Antibody Fv mutations against an MmyB-like protein from Curtobacterium

Target, an MmyB-like transcription regulator ligand binding domain-containing protein (possibly one domain of it): MPWDRTSDAAFDEQVGSLPDATIVIDRYLDIVAANPLAEALSGALTVGSNLARSMFLDPVLHVTVDDWEHHAAVTVAALRGEVRAHPADRRYVDVVGELMTRSSWFVGDWVRTPLAVPPTSVIAFEHPTVGALTLRFVRLRRPSDEYVFVMWTGANRASIVALHQLSRLISQTPTSTTS

Starting Fv: VH: QVQLQQSDAELVKPGASVKISCKASGYTSDSRDFHWAKQKPEQGLEWIGYIKLEKGERKYNEKFKGKATLTADKSSSTAYMQLNSLTSEDSAVYFCKRKTTMHWGQGTTLTVSS VL: DIQMTQSPASLSVSVGETVTITCRASENLYNVIAWYQQKQGKSPQLLVYAGYVRRDGVPSRFSGSGSGTQYSLKINSLQSEDFGSYYCQHFMKRPETFGGGTRLEIK

Predicted structure:
Amino acid sequence: MPWDRTSDAAFDEQVGSLPDATIVIDRYLDIVAANPLAEALSGALTVGSNLARSMFLDPVLHVTVDDWEHHAAVTVAALRGEVRAHPADRRYVDVVGELMTRSSWFVGDWVRTPLAVPPTSVIAFEHPTVGALTLRFVRLRRPSDEYVFVMWTGANRASIVALHQLSRLISQTPTSTTS
Amino acid sequence: QVQLQQSDAELVKPGASVKISCKASGYTSDSRDFHWAKQKPEQGLEWIGYIKLEKGERKYNEKFKGKATLTADKSSSTAYMQLNSLTSEDSAVYFCKRKTTMHWGQGTTLTVSS
Amino acid sequence: DIQMTQSPASLSVSVGETVTITCRASENLYNVIAWYQQKQGKSPQLLVYAGYVRRDGVPSRFSGSGSGTQYSLKINSLQSEDFGSYYCQHFMKRPETFGGGTRLEIK
């Protein structure tokens, strides 16, 4: 079964063709695909990372993300929704158990009444290369699919320009001279 | 290129009120929260509170509840702090700052003198 | 409230020496802490955030470290322009309190 339809390569191709910064997450909030622009936005948006772990355990995000408390609470709400929907799934014990042990914020958010998880929102943060960014993002889930596509765009002209600058920096990677 | 420009120094009498402004420029229009801090001469810094530019959500250090009132104008990207019932203990430099960039305004010196 | 105890309160040292300033918190900060330098008459300027990340343009002689409740700012090979006051601040919960400050004087 080396050609199974669950291959991350299929998601990599889909998001790699998109012009906007895009990731795909599974129901554990693990990132299973990310295009280069998404990875350039944050180290937290790389394949193999977990959005909940990054939100609560990465002090850079805590410090540089505007209204971090709100985004942290929404992340917990998303995770709790999945845990309630799949109570027998032991993989959630690992994610939740680590965060309960390592983050007092996670503990506090976990026991509170969850916020709604909005399909669209805005996030503002300080980027180490291009400065302040205000981005609009959407969460897209097909009805029968456990995966969520998350896509970011500039919420204002300055952020649109900064994203274009970041995209240009990515494209300046050295190439082999075979022609 | 981020700049926080605060209003000029104030000299006021005890019992008066003052309103200090902090205007953000060079930011995107979605500057979300402004934080305020107090520094008395030769002393440490105290966190006063914050206000979110959108919808005006605010929180205060308990020490400053009743003393400080935070407001904001989203259209001008300006935050305001009103200080009431001034005493000599309120004489200080007041800073606004942005948490995400850790950028500080230049400070506004308030002198309360009879 | 998280109490922040910064030490030393003041320090007199010579150019070229190494200085360590510490902040102790009453609760775990998880590296959600920043360090500032403040010159007399000026606003504080960010040196280090997230416990250990230097702001762009800050000389490499400045470094932050720590975990749990104890954090340090180290200045190697002190320069004459390093005079001033230094503060830590946490962002773990409200109020986002500051350390009491360290006044660094060069002899």

The site centers on target residues Pro59 to Glu69, a partly helical, partly looped stretch, with Trp105 nearby. VL covers Pro59, Val60, His62, Val63 and Trp105, and salt bridges join VH Lys52 to Asp67 and VL Arg94 to Glu69. Antibody residues are marked VH or VL and numbered sequentially along each chain; unmarked residues are the target's. All structures and binding changes here come from computer modelling, not from experiment. Each variant is compared with the baseline, the best design up to that point.

The first variant has leucine in place of VL Val32, which rests against Pro59 and His62. Predicted binding is weaker. Leucine reaches the same two residues, but the Fv shifts, suggesting that the longer side chain fits poorly despite new contacts elsewhere.

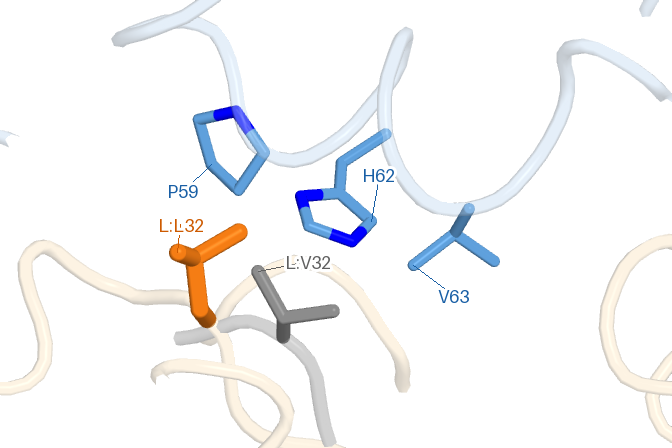
Leucine in place of VL Val32 near Pro59, His62 and Val63, with the old side chain gray, the new one orange and target residues blue. These views use one predicted model apiece and draw its polar contacts as dashes; the description keeps to bonds found in a majority of the models.

The next combines serine in place of VH Arg32, proline in place of VH Thr100, threonine in place of VL Tyr52 and asparagine in place of VL Asp56. The arginine grazes Asp66, the threonine lies against Thr64, the tyrosine has no stable contact and the aspartate grazes Pro128. Predicted binding is essentially unchanged, and the baseline stays. Proline spreads over Val63, Thr64 and Val65, and asparagine hydrogen-bonds to the Thr129 backbone, with no net benefit.

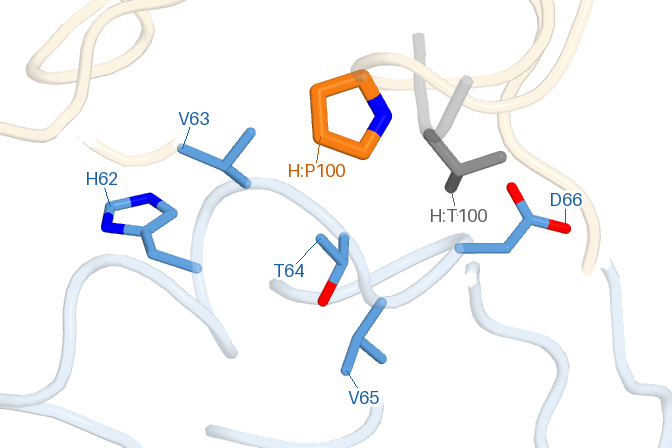
Proline in place of VH Thr100, with target residues His62 to Asp66.

Another variant has arginine in place of VH Tyr27, leucine in place of VL Asn31, serine in place of VL Val32 and lysine in place of VL Arg94. The tyrosine makes no lasting contact, the asparagine and valine cover Pro59, and the arginine pairs with Glu69. Predicted affinity decreases sharply. The model cannot place the Fv reliably, and no single mutation can be blamed.

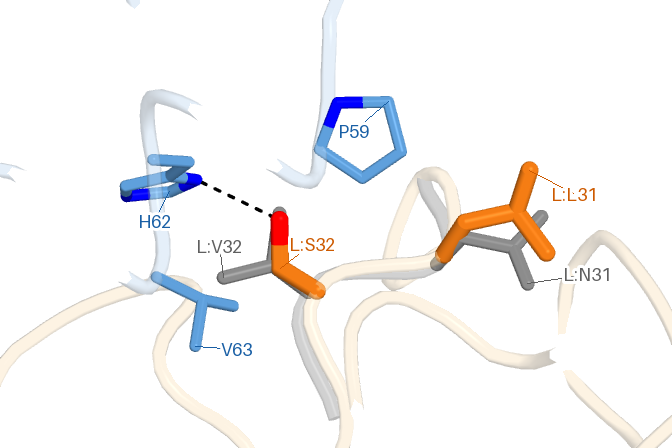
Serine in place of VL Val32 and leucine in place of VL Asn31, near Pro59, His62 and Val63.

Glycine in place of VH Lys99 comes with aspartate in place of VL Tyr30 and prolines in place of VL Lys93 and VL Arg94. Besides the arginine's salt bridge, the old contacts are light: VH Lys99 with His62 and Val63, VL Tyr30 with Pro59 and Arg102 to Ser104, and VL Lys93 with Trp105. Predicted binding is much weaker. No dependable complex emerges; adjacent prolines may distort CDR-L3, though that is not tested separately.

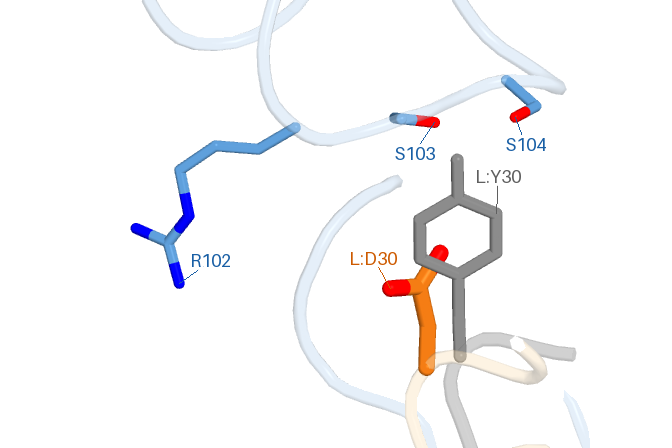
Aspartate in place of VL Tyr30, beside Arg102, Ser103 and Ser104.

Aspartate in place of VH Thr100 changes the residue lying against Thr64. This is expected to reduce affinity. The Thr64 contact goes and the new carboxylate sits near Glu126, where like charges probably repel.

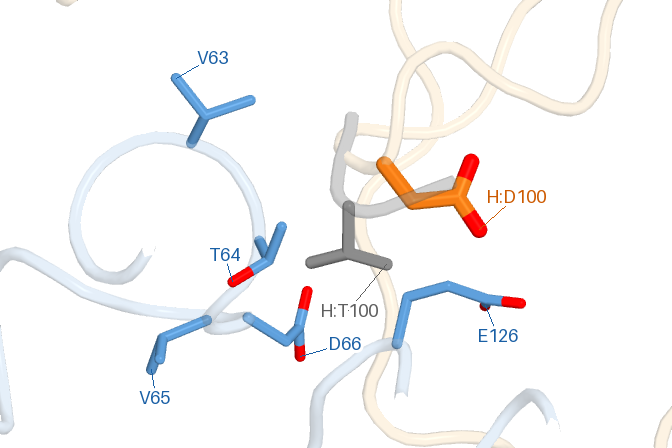
Aspartate in place of VH Thr100, with Val63 to Asp66 and Glu126.

A VL variant carries histidine in place of Asn31, asparagine in place of Asp56, arginine in place of Lys93 and glutamate in place of Arg94, all on that chain. The old residues contact Pro59, brush Pro128, brush Trp105 and pair with Glu69, respectively. Predicted binding is greatly reduced, and the Fv's position is again uncertain. Glutamate facing Glu69 is a plausible cause. All three variants without a reliable pose replace VL Arg94, but always alongside other mutations.

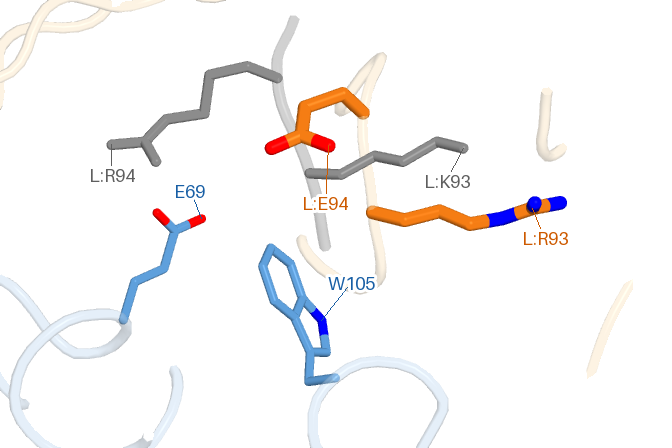
Glutamate in place of VL Arg94 and arginine in place of VL Lys93, with Glu69 and Trp105.

Arginine in place of VL Lys93 is then tried alone, where the lysine just reaches Trp105. Predicted binding is improved, and this becomes the baseline. The arginine also touches Trp105 only lightly, while VH Asp30 gains a hydrogen bond to Asn156. The local contacts do not explain the gain.

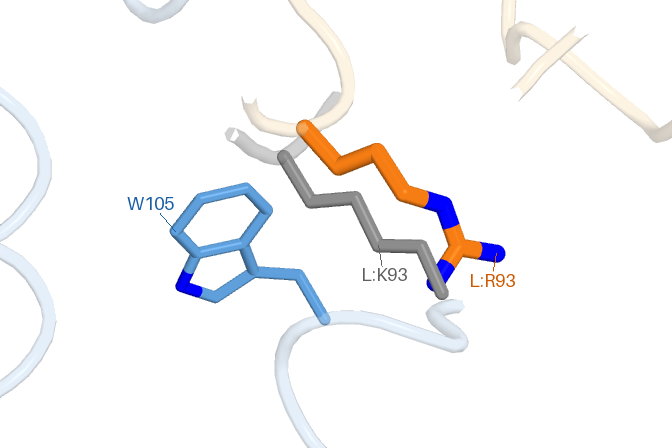
Arginine in place of VL Lys93, next to Trp105.

In this baseline VH Lys99 hydrogen-bonds to the His62 backbone. With methionine in place of VH Lys99, predicted affinity decreases. Methionine lies against Asp66, Phe125 and Glu126, but has no amine to donate the bond, and the added packing apparently does not compensate.

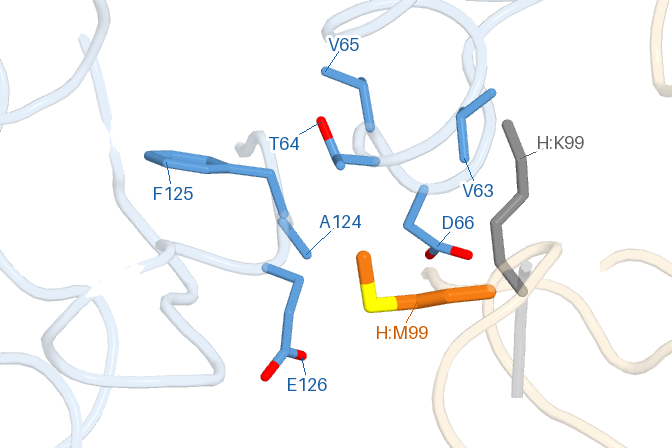
Methionine in place of VH Lys99, with Val63 to Asp66 and Ala124 to Glu126.

Leucine in place of VL Val32, over Pro59 and His62, is repeated on the current baseline. Predicted binding is far weaker. Leucine keeps both neighbors, but VH Asp30 loses its bond to Asn156 and VL Tyr30 leaves Ser104. The extra bulk probably disturbs how the Fv sits.

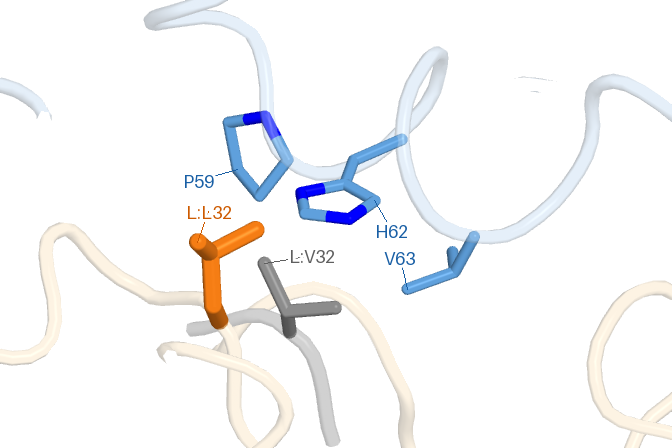
Leucine in place of VL Val32, with Pro59, His62 and Val63.

Glycine in place of VH Lys99 removes the side chain that bonds to the His62 backbone. Predicted binding is reduced. Glycine makes no stable contact and, as with methionine, VL Tyr30 comes off Ser104. That a long side chain and none at all both fall short suggests the lysine's amine matters.

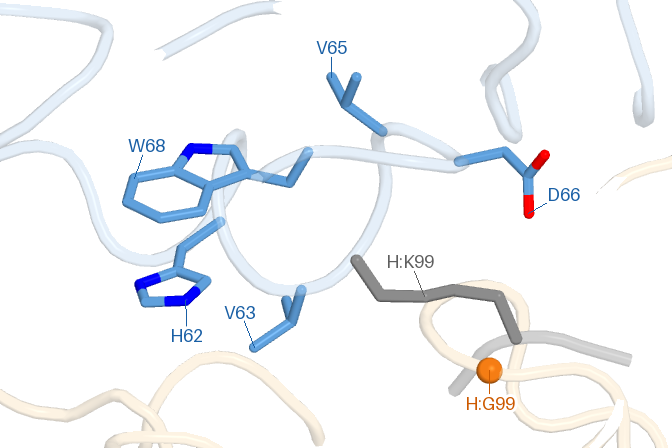
Glycine in place of VH Lys99, with His62, Val63, Val65, Asp66 and Trp68.

The next variant has threonine in place of VH Asp30, lysine in place of VH Arg32, glycine in place of VH Asp33 and alanine in place of VL Val53. VH Asp30 contacts Thr134 and bonds to Asn156, VH Arg32 lies on Val122, and the other two skim Asp67 and Val60. Predicted affinity decreases substantially. Only the lysine keeps a contact, now with Asp66. Losing CDR-H1's hold on the strands at Val122 and Thr134 may be responsible.

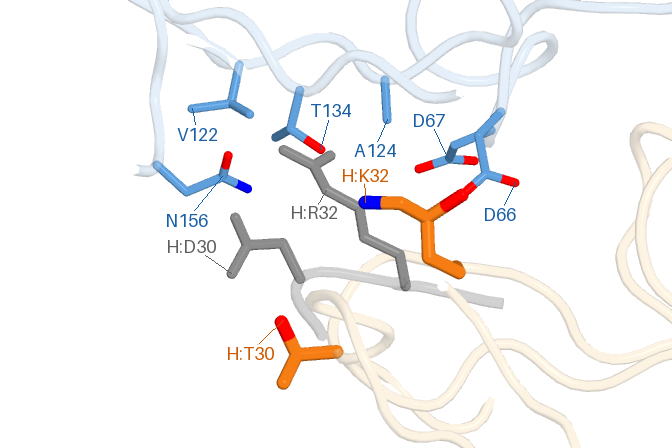
Lysine in place of VH Arg32 and threonine in place of VH Asp30, with Asp66, Asp67, Val122, Thr134 and Asn156.

With valine in place of VL Asn31, which sits against Pro59, predicted binding is weaker. Valine still meets Pro59, so a more hydrophobic side chain seems to add nothing here. The bond from VH Asp30 to Asn156 is lost, but the cause is unclear.

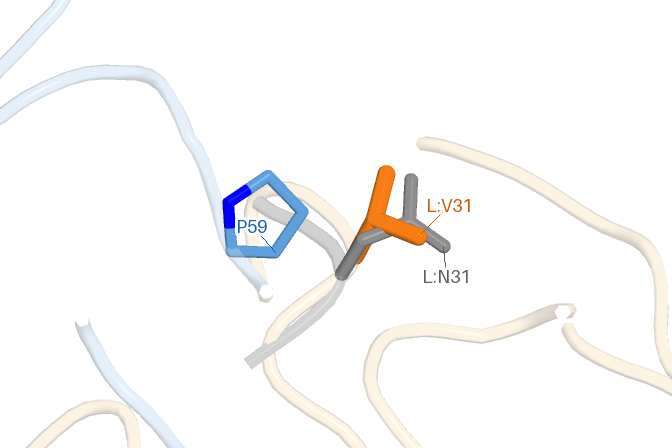
Valine in place of VL Asn31, beside Pro59.

Isoleucine in place of VL Asp56 alters a residue that only brushes Pro128 and Thr129. Predicted binding is about the same, and the mutation is not kept. Isoleucine reaches Val130, but VL Tyr30 and VL Tyr49 lose packing on Ser104 and Val63, so gains and losses may cancel.

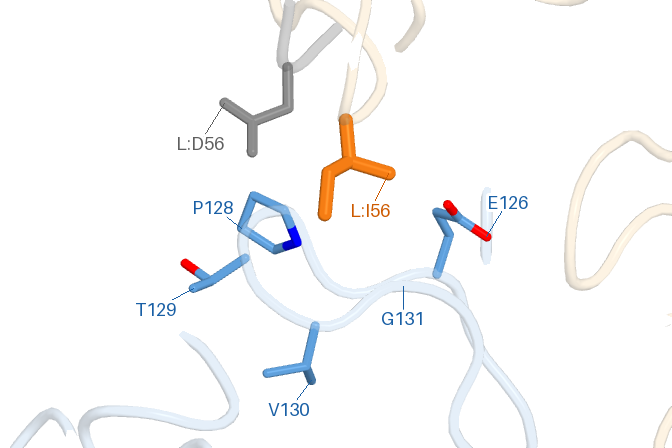
Isoleucine in place of VL Asp56, with Glu126 and Pro128 to Gly131.

Aspartate in place of VH Thr100 is tried again, the threonine now only skimming Val63 and Thr64. Predicted affinity decreases. Aspartate presses against Glu126, which again points to charge repulsion.

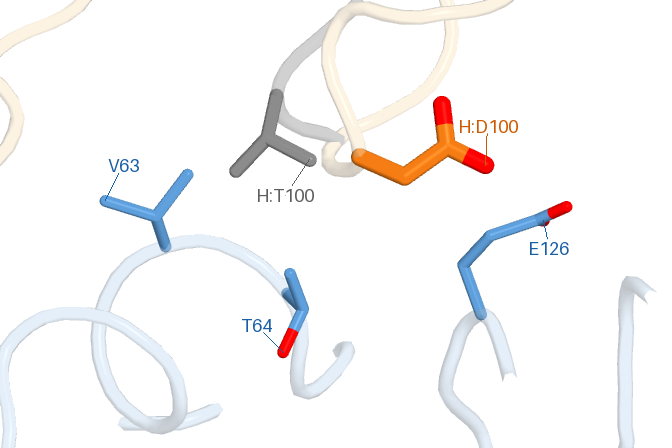
Aspartate in place of VH Thr100, with Val63, Thr64 and Glu126.

Tyrosine in place of VL Met92 changes a residue in loose contact with His62, Ser104 and Trp105. It is expected to enhance affinity, and joins VL Arg93 in the baseline. Tyrosine packs against His62 and Trp105 and hydrogen-bonds to Ser104 and the Trp105 backbone. A ring bearing a hydroxyl likely suits this mix of aromatic and polar groups. VH Arg32 also gains a salt bridge to Asp66, while the VH Asp30 bond to Asn156 is lost.

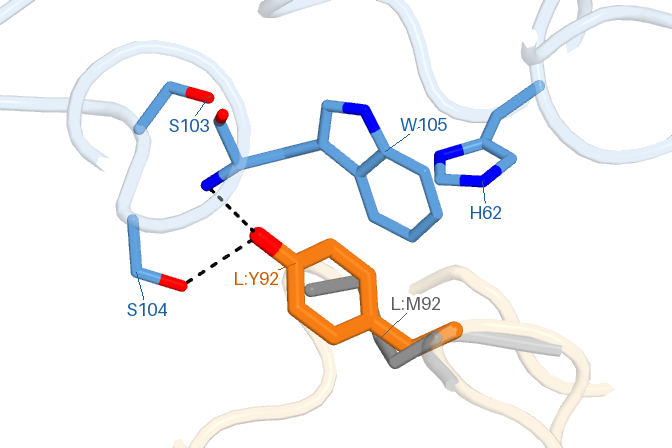
Tyrosine in place of VL Met92, with His62, Ser103, Ser104 and Trp105.

Tyrosine in place of VH Glu54 changes a position with no regular target contact. Predicted binding is effectively unchanged, and the baseline stands. The tyrosine does not engage the target either, which probably explains the lack of effect.

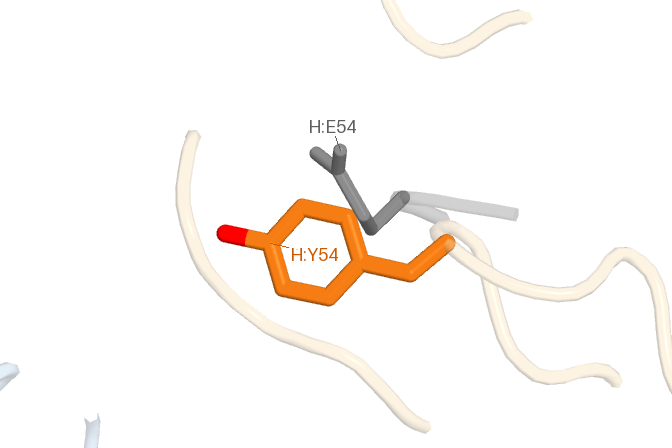
Tyrosine in place of VH Glu54, with no target residue close enough to draw.

A further variant has tyrosine in place of VH Ser31, isoleucine in place of VH Arg32, asparagine in place of VL Tyr30 and leucine in place of VL Phe91. The serine has no stable contact, and the arginine pairs with Asp66 and touches Ala124. The tyrosine lies on Ser103 and bonds to the Ser104 backbone, while the phenylalanine grazes His62. Predicted binding is stronger, and all four mutations are kept. VH Tyr31 covers Val122, Ala124 and Thr134, VL Leu91 meets Val63, and VH Ser29 gains a bond to Thr134. The isoleucine makes no steady contact, and the asparagine only brushes Phe56, Leu57 and Pro59. The new hydrophobic packing may outweigh the lost polar contacts, but no mutation is isolated.

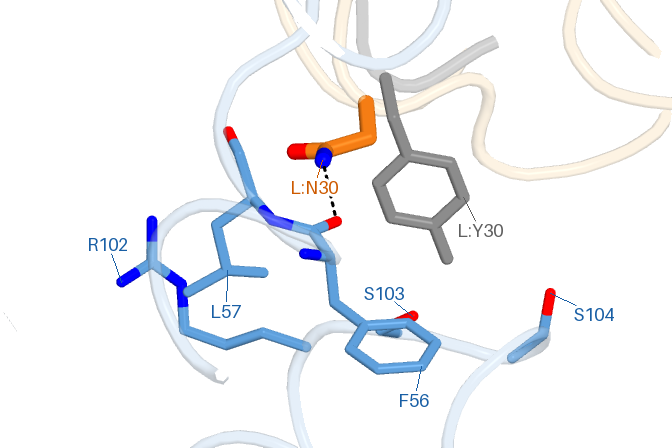
Asparagine in place of VL Tyr30, with Phe56, Leu57 and Arg102 to Ser104.

This variant is the best overall, with a confidently modelled interface and much stronger predicted binding than the start. It carries VH Tyr31 and Ile32, and VL Asn30, Leu91, Tyr92 and Arg93.

Final Fv: VH: QVQLQQSDAELVKPGASVKISCKASGYTSDYIDFHWAKQKPEQGLEWIGYIKLEKGERKYNEKFKGKATLTADKSSSTAYMQLNSLTSEDSAVYFCKRKTTMHWGQGTTLTVSS VL: DIQMTQSPASLSVSVGETVTITCRASENLNNVIAWYQQKQGKSPQLLVYAGYVRRDGVPSRFSGSGSGTQYSLKINSLQSEDFGSYYCQHLYRRPETFGGGTRLEIK

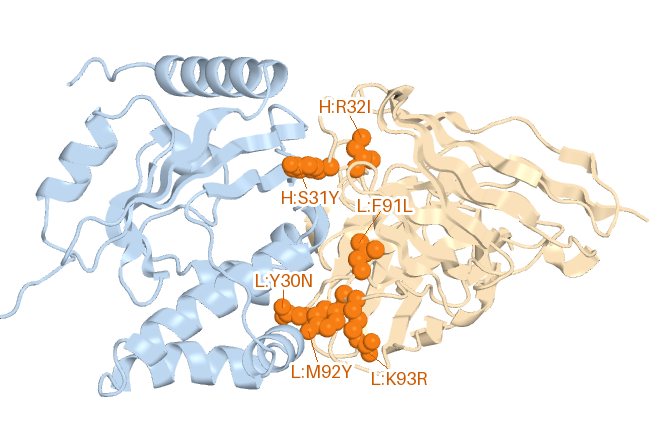
The whole final complex, with the target pale blue, the Fv pale orange and side chains that differ from the start as orange spheres.

The predictions favor a binder that meets His62, Ser104 and Trp105 with an aromatic, hydrogen-bonding side chain, as VL Tyr92 does, with arginine beside it at VL 93. Around Pro59 they prefer compact valine to leucine at VL 32, and asparagine to valine at VL 31. Lysine is favored at VH 99, where it can bond to the His62 backbone. The best design also keeps VH Lys52 and VL Arg94 opposite Asp67 and Glu69, and places VH Tyr31 on the Val122, Ala124 and Thr134 strands and VL Leu91 on Val63, although none of these is tested alone. The changes to avoid are a negative charge at VH 100 near Glu126, extra bulk at VL 32, loss of the VH 99 amine and, less certainly, replacement of VL Arg94.